Nanobody mutations against UPF0102 protein CAY53_06025

The target is UPF0102 protein CAY53_06025 from Desulfobulbus oralis.

Target sequence: MKKPDSRAAGRAGEAAAVRYLQAKGYKILARNFYRAFAEVDIIAQDRDTLVFVEVKARSSARYGSPAEAVTAAKRLRLSKIALEYMMQAGLEQCPARFDVIAVQLDHEGHAMHLEQIENAFETAI

Starting nanobody, numbered sequentially rather than by an antibody scheme: QVQLQESGGGLVQAGGSLRLSCAASGSIFRIQAMGWYRQAPGKEREQVAGISDNGNTYYADSVKGRFTISRDNDTVYLQMNSLKPEDTAVYYCAALAIPPGWGGGVTEYWGQGTQVTVSS

Predicted structure:
């Protein structure tokens, strides 16, 4: 059975974010990195800094801001999985930050508007 | 209002060369990057090469040493040498541009695509 359009929008939003980060010179280290309870959409490197990215994609500007805050529970889960990635990759000493990429998609799945919000939230990592 | 137009595609025998070009037309905008993507039937679109406004380049591993991206003003080129049947795809030009007013975002523009077919 065919999946709902929201899955296609999620994939398109992530793809647009990857294209944007690559165009800015980031190295894409991983996509959809997950553990039992959480997922990081994109893990990238901006020079010497690890960047853990949450992608928020939508097709309408009327409902919810793309820059809507990540909940405290989500932030804690993302911090734990980011630390796990860094330990596995041997990058414990690497500077890290969490970014949000907000994407407004057109009907073809292209980014009508894309914003990167650097250091969207603080963590204890 | 901005349009990207690809040209230079076609049919070529393996080992041959093609040069793709992509010209931007319409209202000028601040171009942050331009690049080439390709999509073969049944596959996801993939970045082939990119060039930023400061001249830094990116190449997919599958094309390194064979393809060269270059840019002259609002036109981007892809020189494709030593072509293989695996390079058969629709090639798309794309640009990321910062709109006037610096509203904290970018817009992604795409061309309509040009077919490249490499026969054995």
């Amino acid at each position: 059975m065919k999946k709902p359009d929201s899955r296609a929008a999620g994939r398109a939003g992530e793809a647009a974010a990857v294209r944007y980060l690559q165009a800015k010179g980031y190295k894409i280290l991983a996509r959809n990195f997950y553990r039992a309870f959480a997922e990081v959409d994109i893990i990238a490197q901006d020079r010497d800094t690890l960047v853990f990215v949450e992608v928020k994609a939508r097709s309408s500007a009327r409902y919810g801001s793309p820059a809507e805050a990540v909940t405290a529970a989500k932030r804690l889960r993302l911090s734990k999985i980011a630390l796990e990635y860094m330990m596995q990759a041997g990058l414990e000493q690497c500077p890290a930050r969490f970014d949000v990429i907000a994407v407004q998609l057109d009907h073809e799945g292209h980014a009508m508007h894309l914003e990167q919000i650097e250091n969207a939230f603080e963590t204890a990592i | 209002q901005v349009q990207l137009q690809e040209s230079g595609g076609g049919l070529v025998q393996a080992g041959g060369s093609l040069r793709l070009s992509c010209a931007a037309s319409g209202s000028i905008f601040r171009i942050q990057a331009m690049g080439w993507y390709r999509q073969a039937p049944g596959k996801e679109r993939e970045q082939v090469a990119g060039i930023s406004d400061n001249g830094n380049t990116y190449y997919a591993d599958s094309v390194k040493g064979r393809f060269t991206i270059s840019r002259d003003n609002d036109t981007v080129y892809l020189q494709m040498n030593s072509l293989k049947p695996e390079d058969t795809a629709v090639y798309y030009c794309a640009a990321l541009a910062i709109p006037p007013g610096w509203g904290g975002g970018v817009t992604e523009y795409w061309g309509q695509g040009t077919q490249v077919t490499v026969s054995s």

All structures and binding changes described here are computational predictions, not experimental observations.

The starting nanobody serves as the reference, and the first variant is G104I+G105N, in CDR3. G104 lies lightly against target E115, and G105 against target H113, L114 and E115. The pair is predicted to destabilize the complex greatly. No reliable binding pose emerges, perhaps because the loop needs the flexibility or small size of glycine to lie along this target strand.

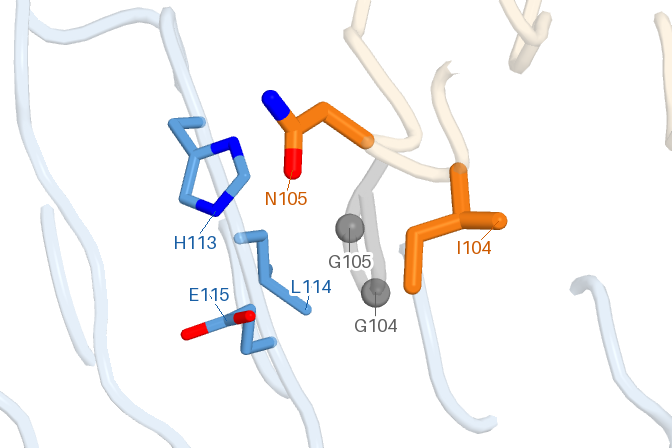
G104I+G105N near target H113, L114 and E115, with old side chains in gray, new ones in orange and target residues in blue. These views use one predicted model apiece and draw its polar contacts as dashes; some don't hold up in repeat predictions, and the text doesn't count them.

In L96V+E108Q, also in CDR3, the original leucine packs against target Y20. The glutamate forms a salt bridge with target R19 and hydrogen-bonds to the backbone of target A111. A large destabilization is predicted, and the nanobody cannot be placed with confidence. Glutamine lacks the charge for a salt bridge and valine has less reach than leucine, so either could be responsible.

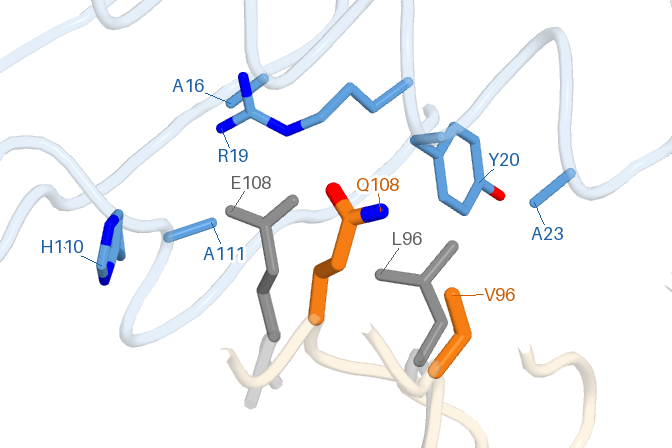
L96V+E108Q with target R19, Y20 and A111.

V106H+E108W replaces the same glutamate along with V106, which packs on target Y20 and L114 and makes a backbone hydrogen bond with the latter. This variant is predicted to destabilize the complex severely. Its pose is uncertain, but it plausibly suffers from putting a polar ring on a hydrophobic patch and a bulky neutral one beside target R19.

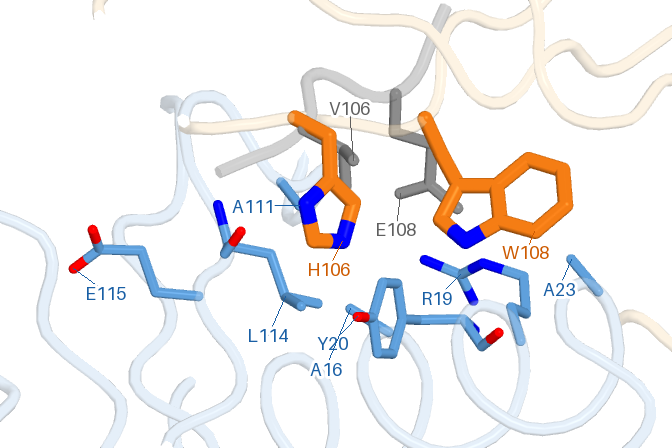
V106H+E108W with target R19, Y20, A111 and L114.

L96F+T107D changes the leucine on target Y20 and a threonine that packs on target M112 and hydrogen-bonds to its backbone. These mutations are predicted to stabilize the complex, and the variant becomes the reference. F96 spans target R19, Y20 and A23, while D107 only grazes the target. Elsewhere, nanobody Q32 gains a hydrogen bond to target Y20, framework Q47 packs on target Q22, and I51 makes a backbone hydrogen bond with target A23. Broader coverage of the helix by the aromatic ring probably outweighs the lost threonine contacts.

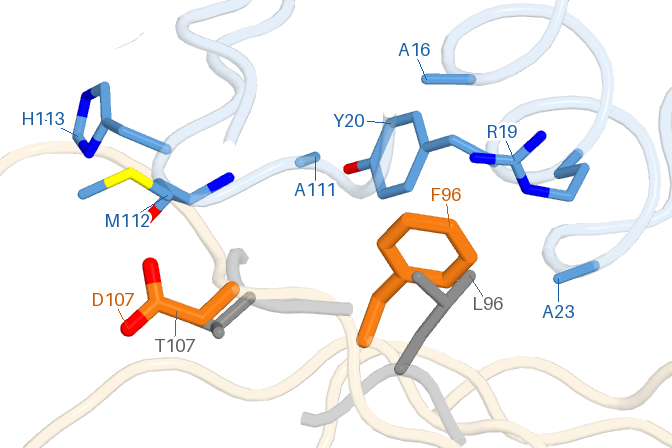
L96F+T107D with target R19, Y20, A23 and M112.

A33Y+G105F alters a CDR1 alanine resting on target A23 and K24, and the glycine beside target H113 to E115. The prediction is a sharp destabilization, with no dependable pose. Both sites may be too cramped for an aromatic ring.

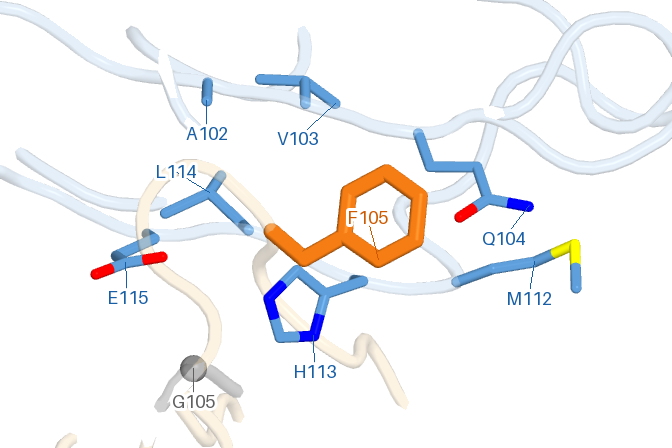
G105F with target H113, L114 and E115.

N56R+D107N changes two residues with only faint contacts: N56, in CDR2, near target K24 and R47, and D107 near target A111 to H113. The complex is predicted to be stabilized, and both mutations carry forward. R56 forms a salt bridge with target D46, hydrogen-bonds to the backbone of target G25, and packs on target G25 and R47. N107 remains loosely engaged. Arginine's reach and charge likely explain the gain, despite the nearby positive charge of target R47 and the loss of the nanobody's I51 hydrogen bond.

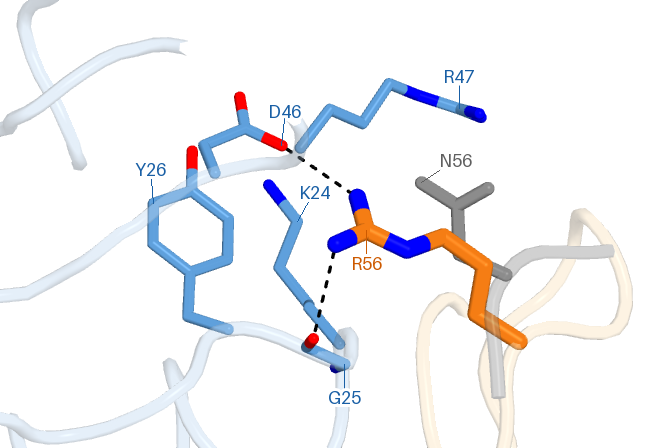
N56R with target G25, D46 and R47.

V106G+E108D returns to the valine on target Y20 and L114 and the glutamate paired with target R19. It is predicted to destabilize the complex heavily and yields no trustworthy pose. Glycine gives up the hydrophobic side chain, while aspartate keeps the charge but may be too short to reach both R19 and A111 on the target.

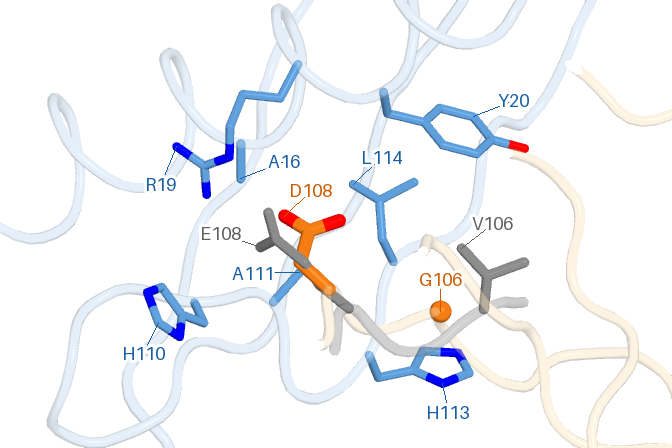
V106G+E108D with target R19, Y20, A111 and L114.

In F96T+G105S, the outgoing phenylalanine packs on target R19 and Y20, and the glycine skims target H113 to E115. Here the model predicts a major destabilization and cannot settle on a pose. Threonine probably covers too little of the helix, and even serine may be unwelcome at 105.

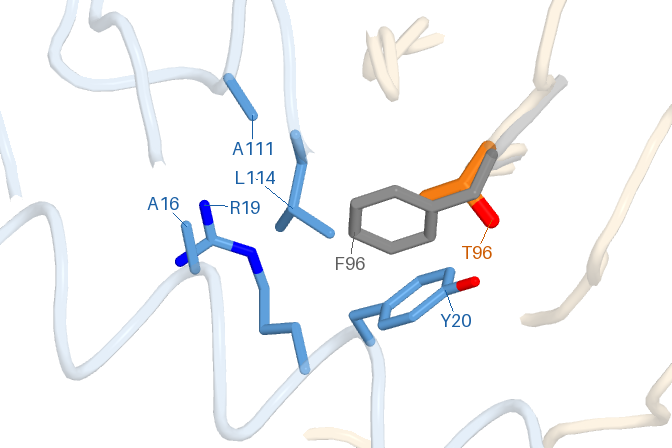
F96T with target R19 and Y20.

Q32E+W102Q changes a CDR1 glutamine hydrogen-bonded to target Y20 and a CDR3 tryptophan with no consistent target contact. Together they are predicted to stabilize the complex, giving a new reference. E32 keeps the hydrogen bond, and Q102 packs on target H113. That added contact may help, as may a negative charge near target K24, though the two contributions cannot be separated.

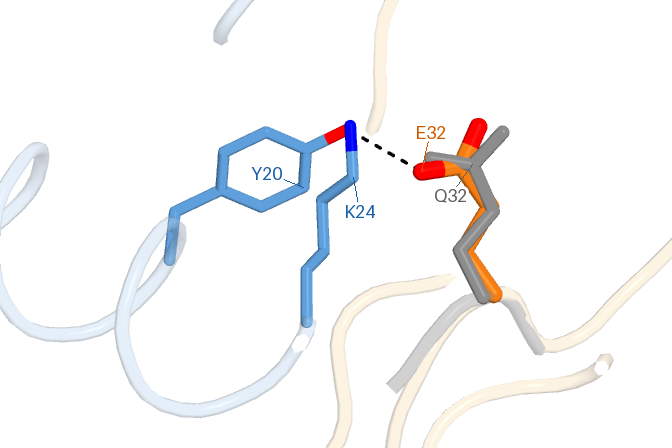
Q32E with target Y20 and K24.

G50N+N107T replaces a CDR2 glycine that brushes target A23 and an asparagine that, in the current reference, hydrogen-bonds to the backbone of target M112. Stabilization is predicted, and the reference takes on both mutations. N50 packs on target A23, and the restored T107 makes the hydrogen bond while also packing on target M112. Nanobody E32 and D53 both gain salt bridges to target K24, suggesting that the loops now sit more favorably around the end of the helix.

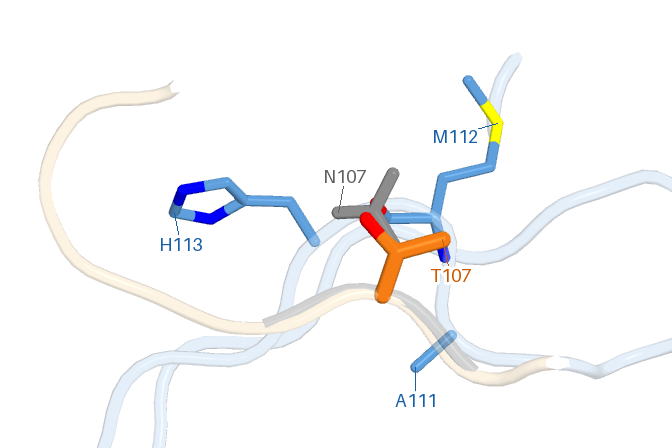
N107T with target A111, M112 and H113.

E32K+F96D mutates the glutamate that engages target Y20 and K24, and the ring lying across target R19, Y20 and A23. This combination is predicted to destabilize the complex drastically. No convincing pose is found. Lysine would face the like charge of target K24, and aspartate would put a charge where a nonpolar ring had packed.

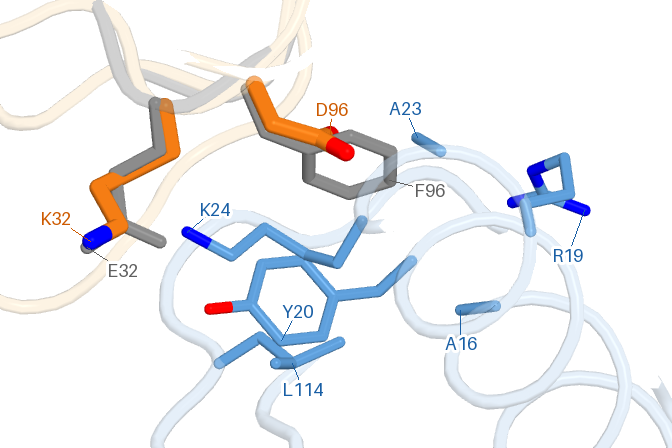
E32K+F96D with target R19, Y20, A23 and K24.

E32Y+I51L changes that glutamate again, plus a CDR2 isoleucine in marginal contact with target A23. The variant is predicted to destabilize the complex, so the reference stands. Y32 packs on target Y20 and K24 without the former hydrogen bond or salt bridge, and L51 makes no lasting contact. Nanobody N50 gains a hydrogen bond to target A23, but D53 loses its salt bridge, and R56 and G104 lose hydrogen bonds to target G25 and H113. Aromatic packing seems a poor substitute for these polar interactions.

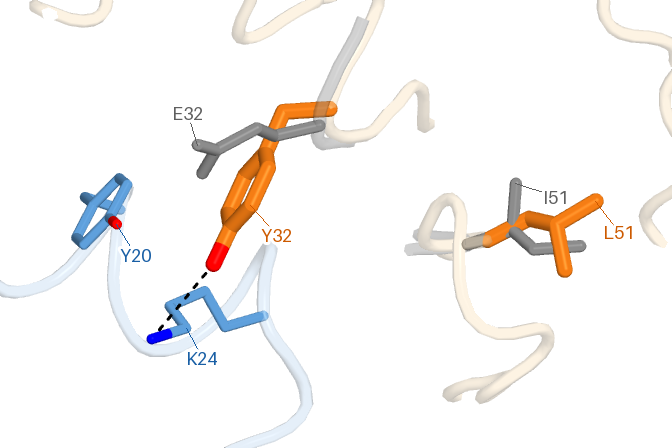
E32Y+I51L with target Y20 and K24.

N50G+T107F removes the asparagine packed on target A23 and the threonine bonded to target M112. A less stable complex is predicted, and neither mutation is kept. G50 hardly reaches the target, and F107 packs on target M112 and H113 but lacks the hydrogen bond. Framework W110 gains packing on target R19, while Q102 leaves target H113 and both salt bridges to target K24 disappear. Those bridges arrived with N50 and T107 and leave with them, so one or both residues probably help position the loops.

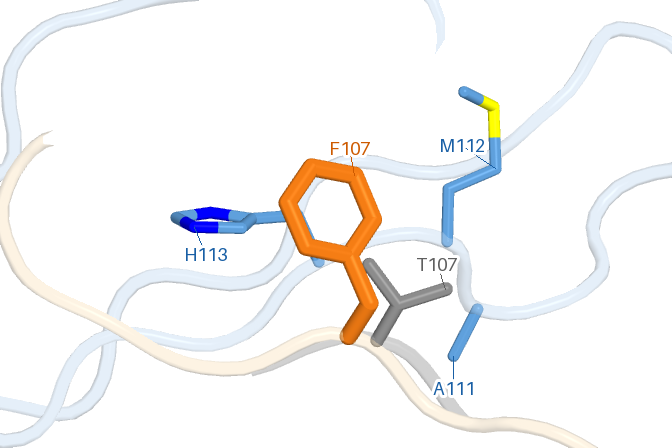
T107F with target A111, M112 and H113.

A33I+F96I changes the alanine on target A23 and the phenylalanine across target R19, Y20 and A23. It is predicted to destabilize the complex substantially. I33 still packs on target A23, but I96 reaches only target Y20. Nanobody E32 loses its hydrogen bond and salt bridge, and S52 leaves target K24, although W110 picks up target R19. Extra bulk at 33, reduced coverage at 96, or both may unseat the nanobody from the helix.

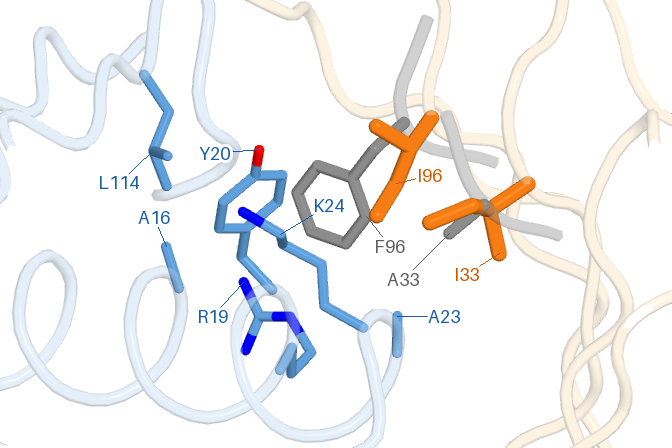
A33I+F96I with target R19, Y20, A23 and K24.

S52F+G105A replaces a CDR2 serine packed on target K24 and the glycine alongside target H113 to E115. The computed result is a strong destabilization. F52 packs on target A23, K24 and G25, and A105 on target H113, yet both salt bridges to target K24 and the R56 hydrogen bond to target G25 are lost. The added bulk likely displaces more valuable polar contacts.

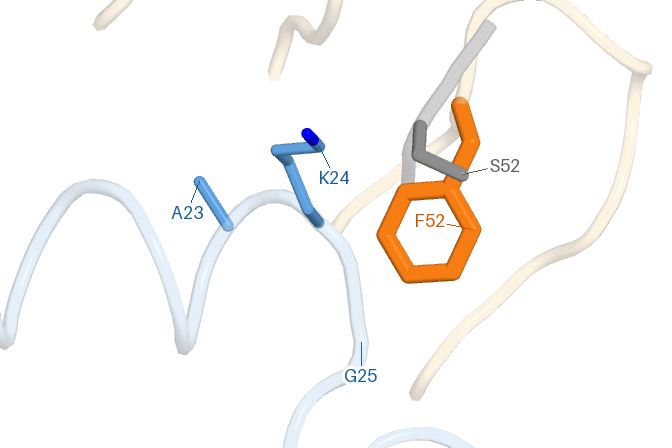
S52F with target A23, K24 and G25.

The best design overall is the reference established by G50N+N107T. It differs from the start by Q32E+G50N+N56R+L96F+W102Q and is predicted to form a far more stable complex, with a confidently modelled interface.

Final nanobody sequence: QVQLQESGGGLVQAGGSLRLSCAASGSIFRIEAMGWYRQAPGKEREQVANISDNGRTYYADSVKGRFTISRDNDTVYLQMNSLKPEDTAVYYCAAFAIPPGQGGGVTEYWGQGTQVTVSS

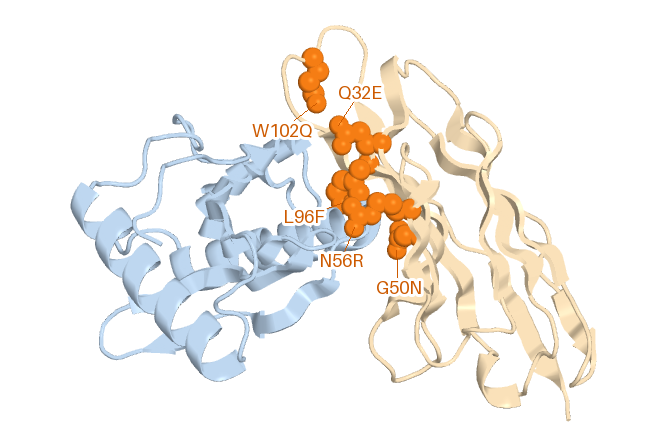
The whole final complex, with the target in pale blue, the nanobody in pale orange and side chains that differ from the start as orange spheres.

The predictions favor a binder that grips both the target helix around R19 to K24 and the target segment from H110 to L114. Since mutations always came in pairs, preferences at individual positions remain inferences. On the helix, the favored nanobody has a broad aromatic ring at 96, a small alanine at 33, and compact N50 and S52. Acidic residues at 32 and 53 pair with target K24, and a long, basic R56 reaches target D46.

Along the other segment, the predictions favor a hydrophobic V106 with its backbone bonded to target L114, T107 against target M112, and Q102 on target H113. Glutamate at 108 links the two surfaces through target R19 and A111. Every variant that replaced G105, V106 or E108 is predicted to destabilize the complex greatly, so these are best left alone, as is G104 on thinner evidence. The predictions also argue against smaller or polar residues at 96, a positive charge at 32, and bulk at 33 or 52, especially where extra packing comes at the cost of the salt bridges to target K24.